Mutating a minibinder against a bacterial DNA polymerase beta domain protein

The target is a region of a bacterial DNA polymerase beta domain protein.

Target sequence: MLHEKLLGSVKILSVDYDALINKLKEISFFIKEKNSKVIKIMLFGSFARGDYTPESDVDIMIIVKNSEKPFLFRADEFLDYFKEVPFDVNIIVYTKDEIEKMEKDNNIFIKEVLSYAVELG

Starting binder sequence: HPPRRIWVEVLFSLPSGNKVMVLKEFDASASDEEMVAEAKRILRGMVGPGELARAPVRVRRLAERRAQ

Here is the predicted structure of the unmutated complex.
Amino acid sequence: MLHEKLLGSVKILSVDYDALINKLKEISFFIKEKNSKVIKIMLFGSFARGDYTPESDVDIMIIVKNSEKPFLFRADEFLDYFKEVPFDVNIIVYTKDEIEKMEKDNNIFIKEVLSYAVELG
Amino acid sequence: HPPRRIWVEVLFSLPSGNKVMVLKEFDASASDEEMVAEAKRILRGMVGPGELARAPVRVRRLAERRAQ
């Protein structure tokens, strides 16, 4: 997934993209198996667009049927599933109803993300 | 005023679809071409010369550092 080598003060970083995507799909399958409320898990951001670097974050969107948690606390329960991923992982969790409302309201962020996001599970 | 040194990311997009980045300090006056040539020299023996020869490359200069 991510390999780092140091030569004195020089850092060499390499990304195995296929290995990363395969791992994210495995994690996504496991999340859905353990959490019946999860409808869909998507990759967005630079790794989905293809303009990533070795320093990029992994941006994950999870769509759930419903949630009783405030928006800012929803991602916490999913973080540990990604602990083996050697990138910083950002998780955003929306309910299905929230996504539908954002689309109806022509929310620029969600429309852009959905135009290119990669479904992981 | 003292010479400026900056951190530079030299990113290669390999034919395999993988990406390799060299992160190194350079003299702020160095050209992109000089940075790429040095990055290719550093990668000699780690990445095949055929993989690097025509790989798309991006040079990104990070915030300049003041002289120590």

All structures and binding outcomes here come from computed predictions, not from measurements.

Mutant 1 changes binder leucine 11 to arginine and arginine 58 to histidine. Leu11 grazes target Tyr52, Thr53 and Pro54, while Arg58 just reaches target Asp51 and Thr53. Would you expect these mutations to destabilise the binder–target complex?

Result: Yes, the complex is likely much less stable, and the starting design remains the running best. No reliable binding arrangement emerges. A charge at position 11 may suit this target loop poorly, but either mutation could be responsible.

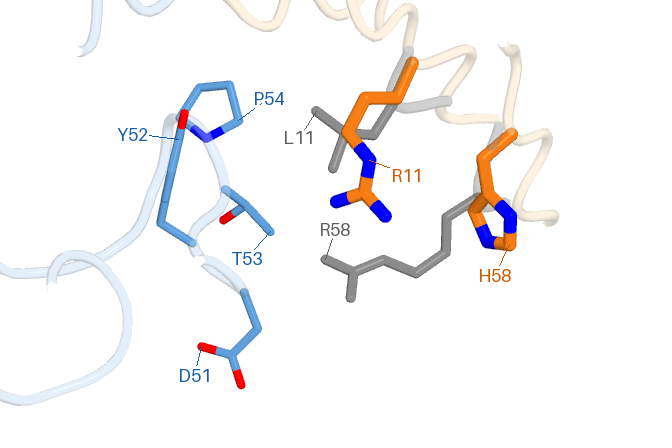
Leucine 11 to arginine and arginine 58 to histidine, with old side chains gray, new ones orange, and target Asp51, Tyr52, Thr53 and Pro54 blue. Here and below, any dashes link polar atoms that lie close in one sampled model; some don't hold up in repeat predictions, and the text doesn't count them.

Mutant 2 changes isoleucine 6 to arginine in the binder's first strand and glutamate 51 to glutamine in its second helix. Neither original residue consistently touches the target. What is this pair likely to do to binding?

Result: Likely enhance it, and both mutations enter the running best. The new residues make no lasting target contact either, so direct contacts do not explain the gain.

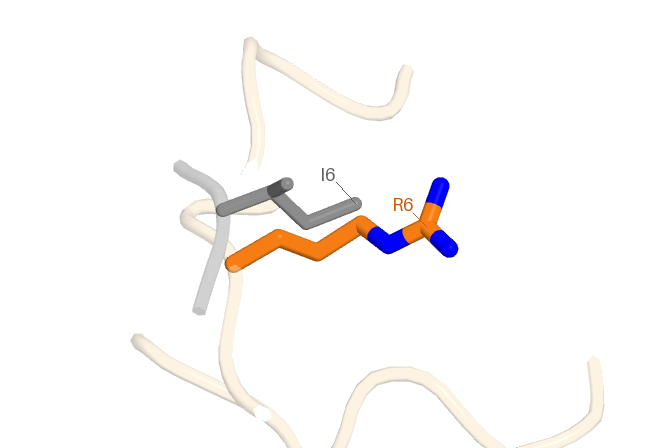
Isoleucine 6 to arginine, with no target residue near enough to draw.

Mutant 3 changes valine 20 to alanine in the binder's second strand and leucine 43 to valine in its first helix. Val20 brushes target Ile12, Leu13 and Ser14, and Leu43 rests against target Ile12. Does this variant hold on to the target more tightly?

Result: Seemingly not; its predicted grip loosens greatly, and both mutations are dropped. The binder cannot be placed with confidence. Both side chains shrink, which may leave too little nonpolar surface around target Ile12.

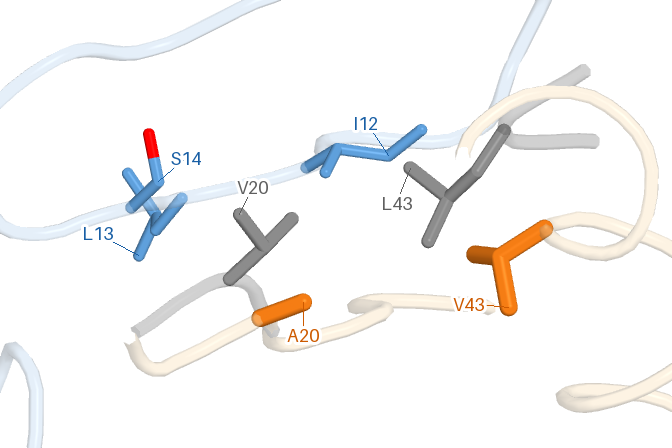
Valine 20 to alanine and leucine 43 to valine, with target Ile12, Leu13 and Ser14.

Mutant 4 changes glycine 17 to isoleucine and lysine 24 to leucine, both in the binder's second strand. The Gly17 backbone hydrogen-bonds to target Tyr52, and Lys24 lies against target Val10. Would you expect this pair to destabilise the complex?

Result: Yes, it is likely destabilised severely, so the running best stands. Both contacts survive and Ile17 meets target Tyr17, but binder Asn18 loses its packing against target Val15. Replacing flexible glycine with a branched residue may strain the backbone, although that mutation is not tested alone.

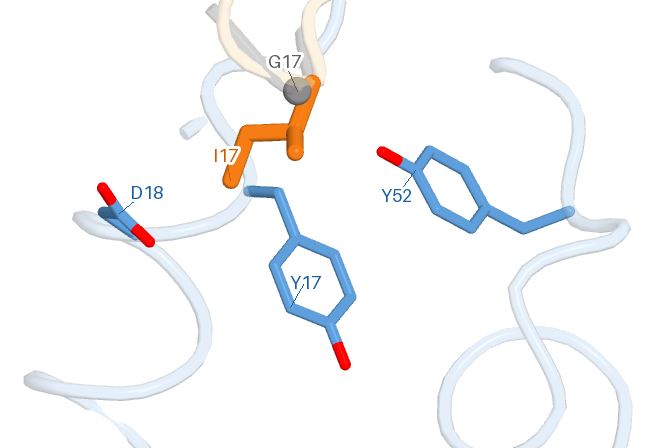
Glycine 17 to isoleucine, with target Tyr17, Asp18 and Tyr52.

Mutant 5 changes binder leucine 11 to valine and leucine 23 to arginine. In the running best, Leu11 sits against target Thr53 and Pro54. Leu23 both presses on target Lys11 and pairs with it through backbone hydrogen bonding. What are these mutations likely to do to binding?

Result: Likely diminish it sharply, and neither is kept. Val11 only skims target Pro54. Arg23 retains the Lys11 contacts and forms a salt bridge with target Glu55, but brings its positive charge close to that of Lys11. Repulsion, lost packing or both may outweigh the salt bridge.

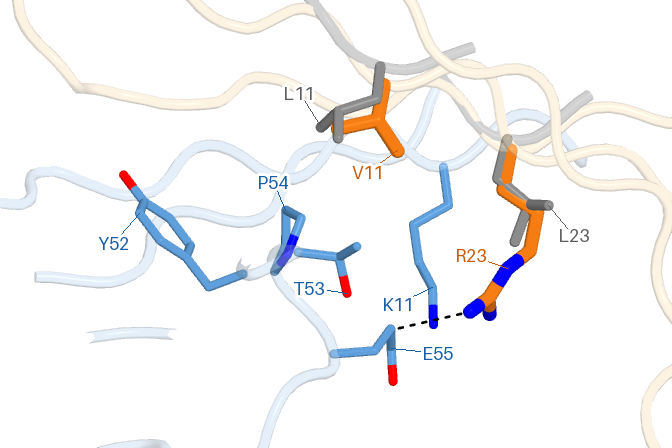
Leucine 23 to arginine and leucine 11 to valine, with target Lys11, Thr53, Pro54 and Glu55.

Mutant 6 changes methionine 21 to leucine and valine 22 to tyrosine in the binder's second strand. Met21 pairs with the backbone of target Leu13 and fits against Leu13, Pro54 and Glu55. Val22 lightly touches target Val10, Lys11 and Ile12. Does this variant grip the target more tightly?

Result: Seemingly not; its modelled grip is far looser, and the running best is unchanged. No dependable complex is predicted. Branched leucine may fit less well than flexible methionine, or tyrosine may crowd the paired strands.

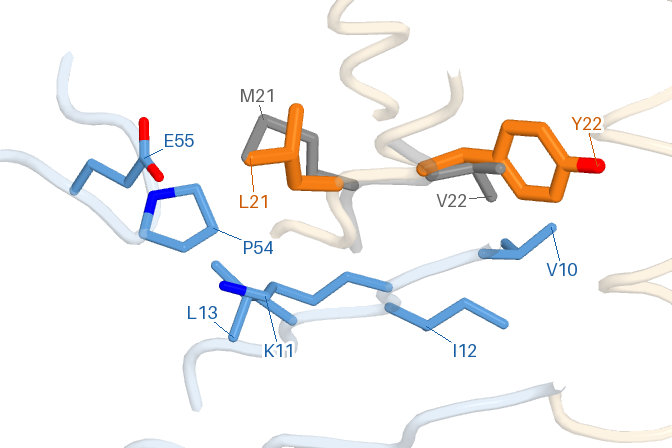
Methionine 21 to leucine and valine 22 to tyrosine, with target Val10 to Leu13, Pro54 and Glu55.

Mutant 7 changes binder lysine 19 to isoleucine and valine 22 to arginine. Lys19 pairs with the backbone of target Val15, hydrogen-bonds to the backbones of target Gly50 and Tyr52, and leans on Tyr52. Val22 grazes target Val10 to Ile12. Would you expect these mutations to destabilise the complex?

Result: Yes, likely by a wide margin, and both are discarded. The binder's placement becomes uncertain. Isoleucine may be awkward beside target Tyr52, or Arg22 may suit the nonpolar Val10 and Ile12 of the target poorly.

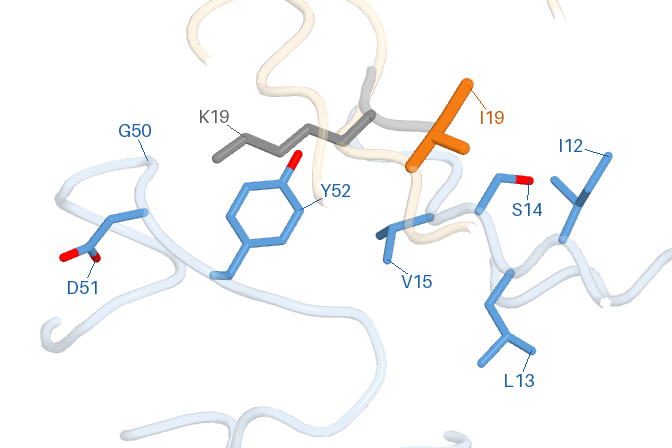
Lysine 19 to isoleucine, with target residues including Val15, Gly50 and Tyr52.

Mutant 8 changes binder valine 10 to isoleucine and lysine 19 to alanine. Val10, in the first strand, has no regular target contact, while Lys19 engages target Val15, Gly50 and Tyr52. What is this pair likely to do to binding?

Result: Likely enhance it, and both mutations join the running best. Ile10 still has no regular contact. Ala19 loses the bond to target Gly50 but keeps the Val15 pairing, touches Tyr52 and hydrogen-bonds to it through its own backbone. Binder Arg58 gains hydrogen bonds to the backbones of target Asp51 and Tyr52, while binder Asn18 stops packing against target Val15. A small residue at 19 may make room for Arg58, though Ile10 could also contribute.

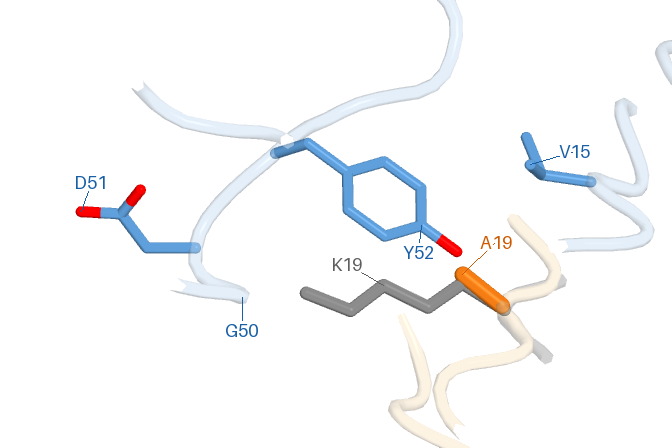
Lysine 19 to alanine, with target Val15, Gly50, Asp51 and Tyr52.

Mutant 9 changes binder methionine 21 to tyrosine and leucine 23 to glutamate. Met21 lies against target Leu13 and Pro54, Leu23 lies against target Lys11, and both backbones pair with the target strand. Does this variant hold on more tightly?

Result: Seemingly not; its predicted hold weakens drastically, and neither mutation is retained. No trustworthy binding arrangement appears. Glutamate could in principle attract target Lys11, but losing leucine's nonpolar packing or fitting a rigid ring at 21 may cost more.

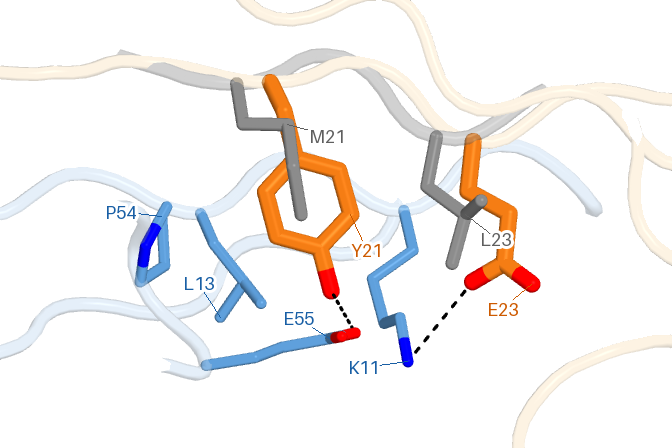
Methionine 21 to tyrosine and leucine 23 to glutamate, with target Lys11, Leu13, Pro54 and Glu55.

Mutant 10 changes binder isoleucine 10 back to valine and methionine 46 to leucine. Ile10 makes no consistent target contact, and Met46, in a loop, rests on target Ile12. Would you expect this pair to destabilise the complex?

Result: Yes, the complex is likely destabilised, so Ile10 and Met46 stay. Binder Val10 gains no contact, and Leu46 only brushes target Lys5, Leu7 and Ile12. Leucine may lack methionine's reach, though the reversal at position 10 could matter too.

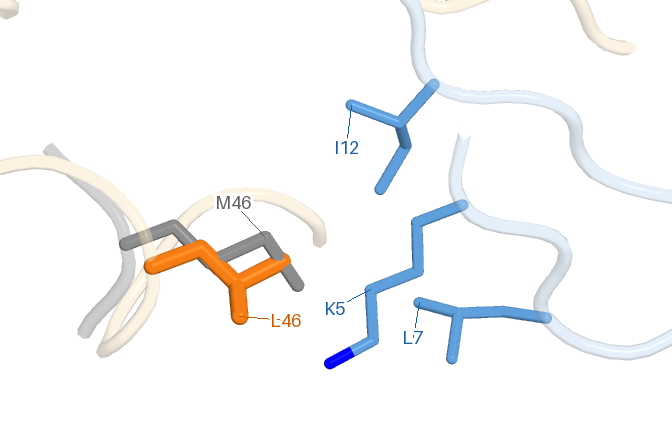
Methionine 46 to leucine, with target Lys5, Leu7 and Ile12.

Mutant 11 changes binder glutamate 9 to asparagine and asparagine 18 to leucine. Glu9, in the first strand, sits near the like charge of target Glu55. Asn18, in the second, now hydrogen-bonds to the backbone of target Tyr17. What are these mutations likely to do to binding?

Result: Likely diminish it greatly, leaving the running best as it is. The binder finds no convincing position. Leucine's side chain cannot hydrogen-bond, which may outweigh any relief of charge repulsion, but the two effects cannot be separated.

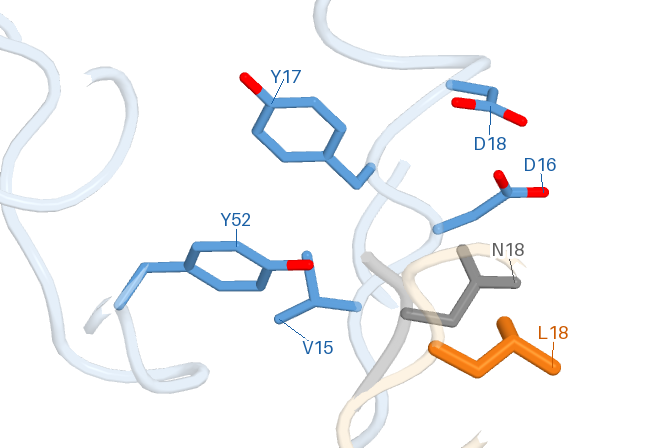
Asparagine 18 to leucine, with target Val15 to Asp18 and Tyr52.

Mutant 12 changes binder alanine 19 to isoleucine and arginine 58 to histidine. Ala19 contacts target Val15 and Tyr52. Arg58, in the third strand, lies against target Asp51 and hydrogen-bonds to its backbone and that of Tyr52. Does this variant hold the target more tightly?

Result: Seemingly not; its computed grip is much weaker, and both mutations are set aside. The complex is too uncertain to assign contacts. Histidine may be too short to reach the target loop, or isoleucine too bulky beside it. Each also appears in an earlier unfavorable pair, but never alone.

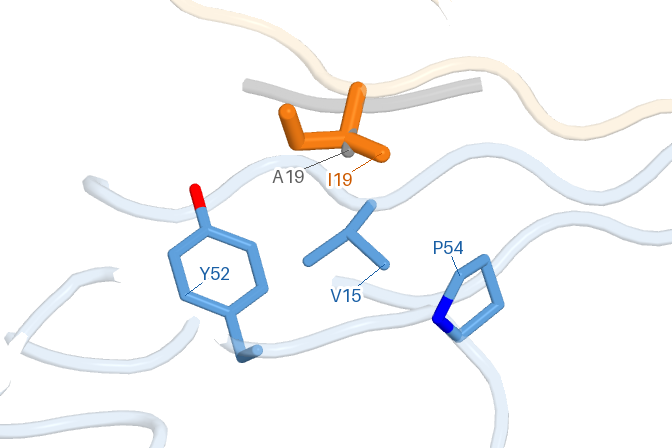
Alanine 19 to isoleucine, with target Val15, Tyr52 and Pro54.

Mutant 13 changes binder glutamate 9 to phenylalanine and leucine 23 to phenylalanine. Glu9 lies near target Glu55, and Leu23 has packing and backbone contacts with target Lys11. Would you expect these mutations to destabilise the complex?

Result: Yes, the complex is likely far less stable, and the running best holds. No reliable placement is found. Either ring may be hard to accommodate, and again a pair that removes the charge at 9 brings no benefit.

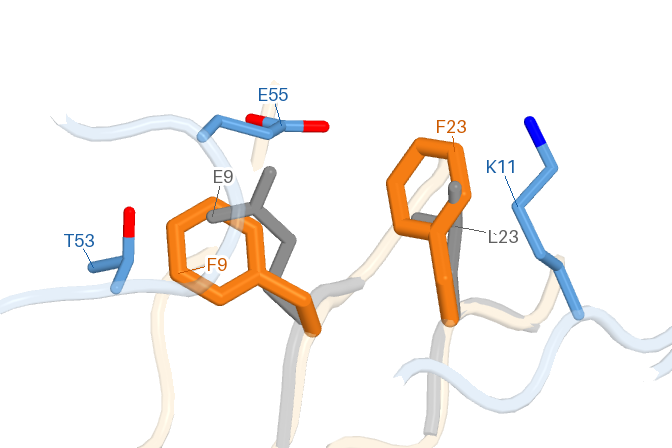
Leucine 23 to phenylalanine and glutamate 9 to phenylalanine, laid onto the running best's pose, with target Lys11, Thr53 and Glu55.

Mutant 14 changes only arginine 5 to leucine in the binder's first strand. Arg5 has no persistent contact with the target. What is this likely to do to binding?

Result: Likely nothing much, so Arg5 is retained. Leu5 does not engage the target either, which may be why the swap is tolerated.

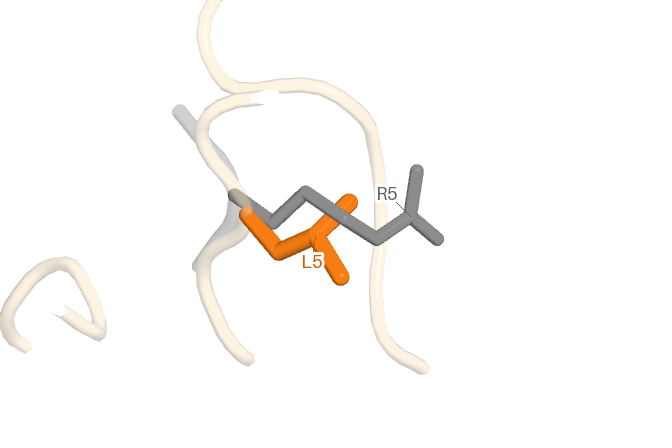
Arginine 5 to leucine, with no target residue close enough to show.

Mutant 15 changes binder asparagine 18 to tryptophan and leucine 23 to phenylalanine. Asn18 hydrogen-bonds to the backbone of target Tyr17, and Leu23 pairs with and rests on target Lys11. Does this variant hold on more tightly?

Result: Seemingly not; its predicted grip loosens sharply, and neither mutation goes forward. The binder's position is unresolved. Tryptophan may be too large to replace asparagine's hydrogen bond, but Phe23 could also account for the loss.

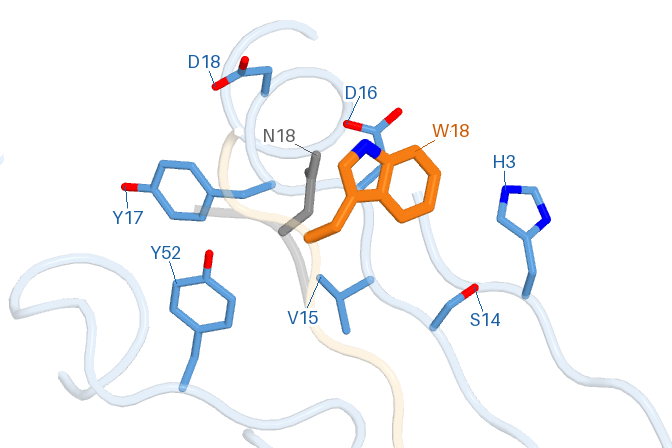
Asparagine 18 to tryptophan, with target His3, Ser14 to Asp18 and Tyr52.

Mutant 16 changes binder leucine 23 to phenylalanine on its own. Leu23 meets target Lys11 through packing and backbone pairing. Would you expect this mutation to destabilise the complex?

Result: Yes, likely to a large degree, so Leu23 stays. Phe23 keeps both kinds of contact, so the contacts do not explain the drop. This mutation is unfavorable by itself, which means mutants 13 and 15 say little about Phe9 or Trp18.

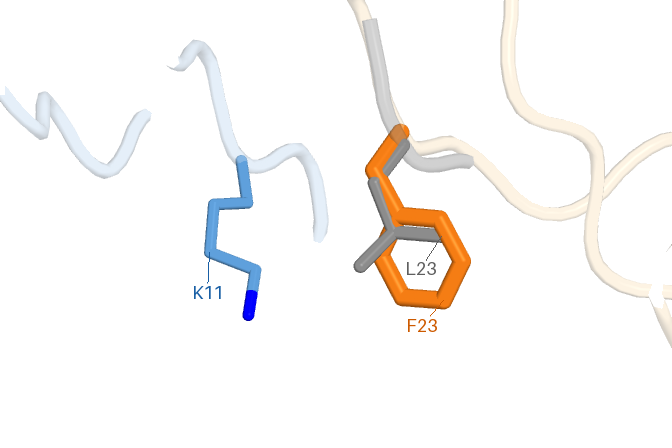
Leucine 23 to phenylalanine, with target Lys11.

Mutant 17 changes proline 56 to arginine in the binder's third strand. Pro56 makes no sustained target contact. What is this likely to do to binding?

Result: Likely enhance it, and Arg56 enters the running best. It makes no sustained contact either, so the benefit is presumably indirect. Proline lacks a backbone amide hydrogen and often disrupts strands, so replacing it may steady the strand carrying binder Arg58.

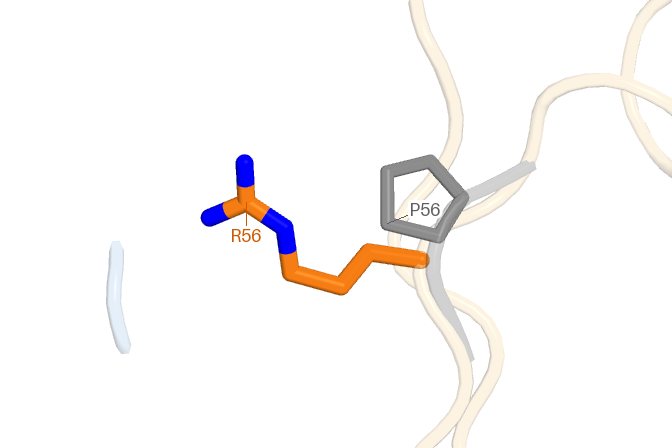
Proline 56 to arginine, with no target residue within drawing distance.

The overall best is mutant 17, predicted to bind far better than the starting design and with a confidently modelled interface. It carries isoleucine 6 to arginine, valine 10 to isoleucine, lysine 19 to alanine, glutamate 51 to glutamine and proline 56 to arginine.

Final binder sequence: HPPRRRWVEILFSLPSGNAVMVLKEFDASASDEEMVAEAKRILRGMVGPGQLARARVRVRRLAERRAQ

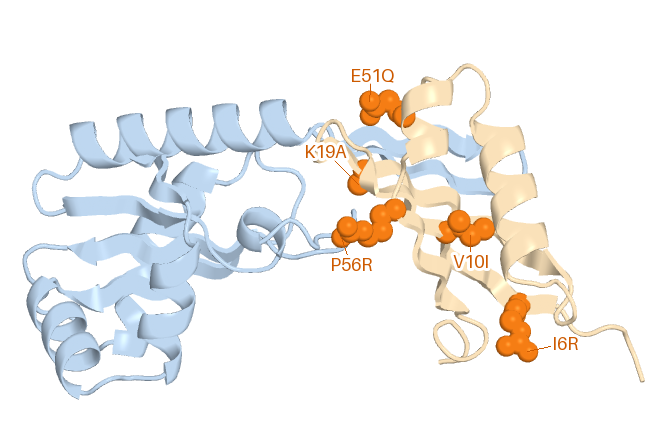
The final complex, with the target pale blue, the binder pale orange and side chains that differ from the start as orange spheres.

The predictions favor a binder whose second strand pairs with the target's, joining the backbones of binder Ala19, Met21 and Leu23 to target Val15, Leu13 and Lys11 respectively. Along that strand they favor glycine at 17 and a small residue at 19 beside target Tyr52, a compact hydrogen-bonding side chain at 18, flexible methionine at 21 and leucine at 23.

Around the strand, the favored packing is mostly nonpolar. Binder Leu11 covers target Thr53 and Pro54, binder Lys24 and Ile42 meet target Val10, and binder Leu43 and Met46 meet target Ile12. A long hydrogen-bond donor, binder Arg58, reaches the backbone of target Asp51 and Tyr52. Positions outside the contact surface can help too, as Arg56 shows.

The clearest thing to avoid is phenylalanine at binder position 23. With less certainty, because the mutations come in pairs, the predictions also disfavor charge at 23, isoleucine at 17 or 19, large residues at 22, histidine at 58, and shorter side chains at 11, 20, 21, 43 or 46.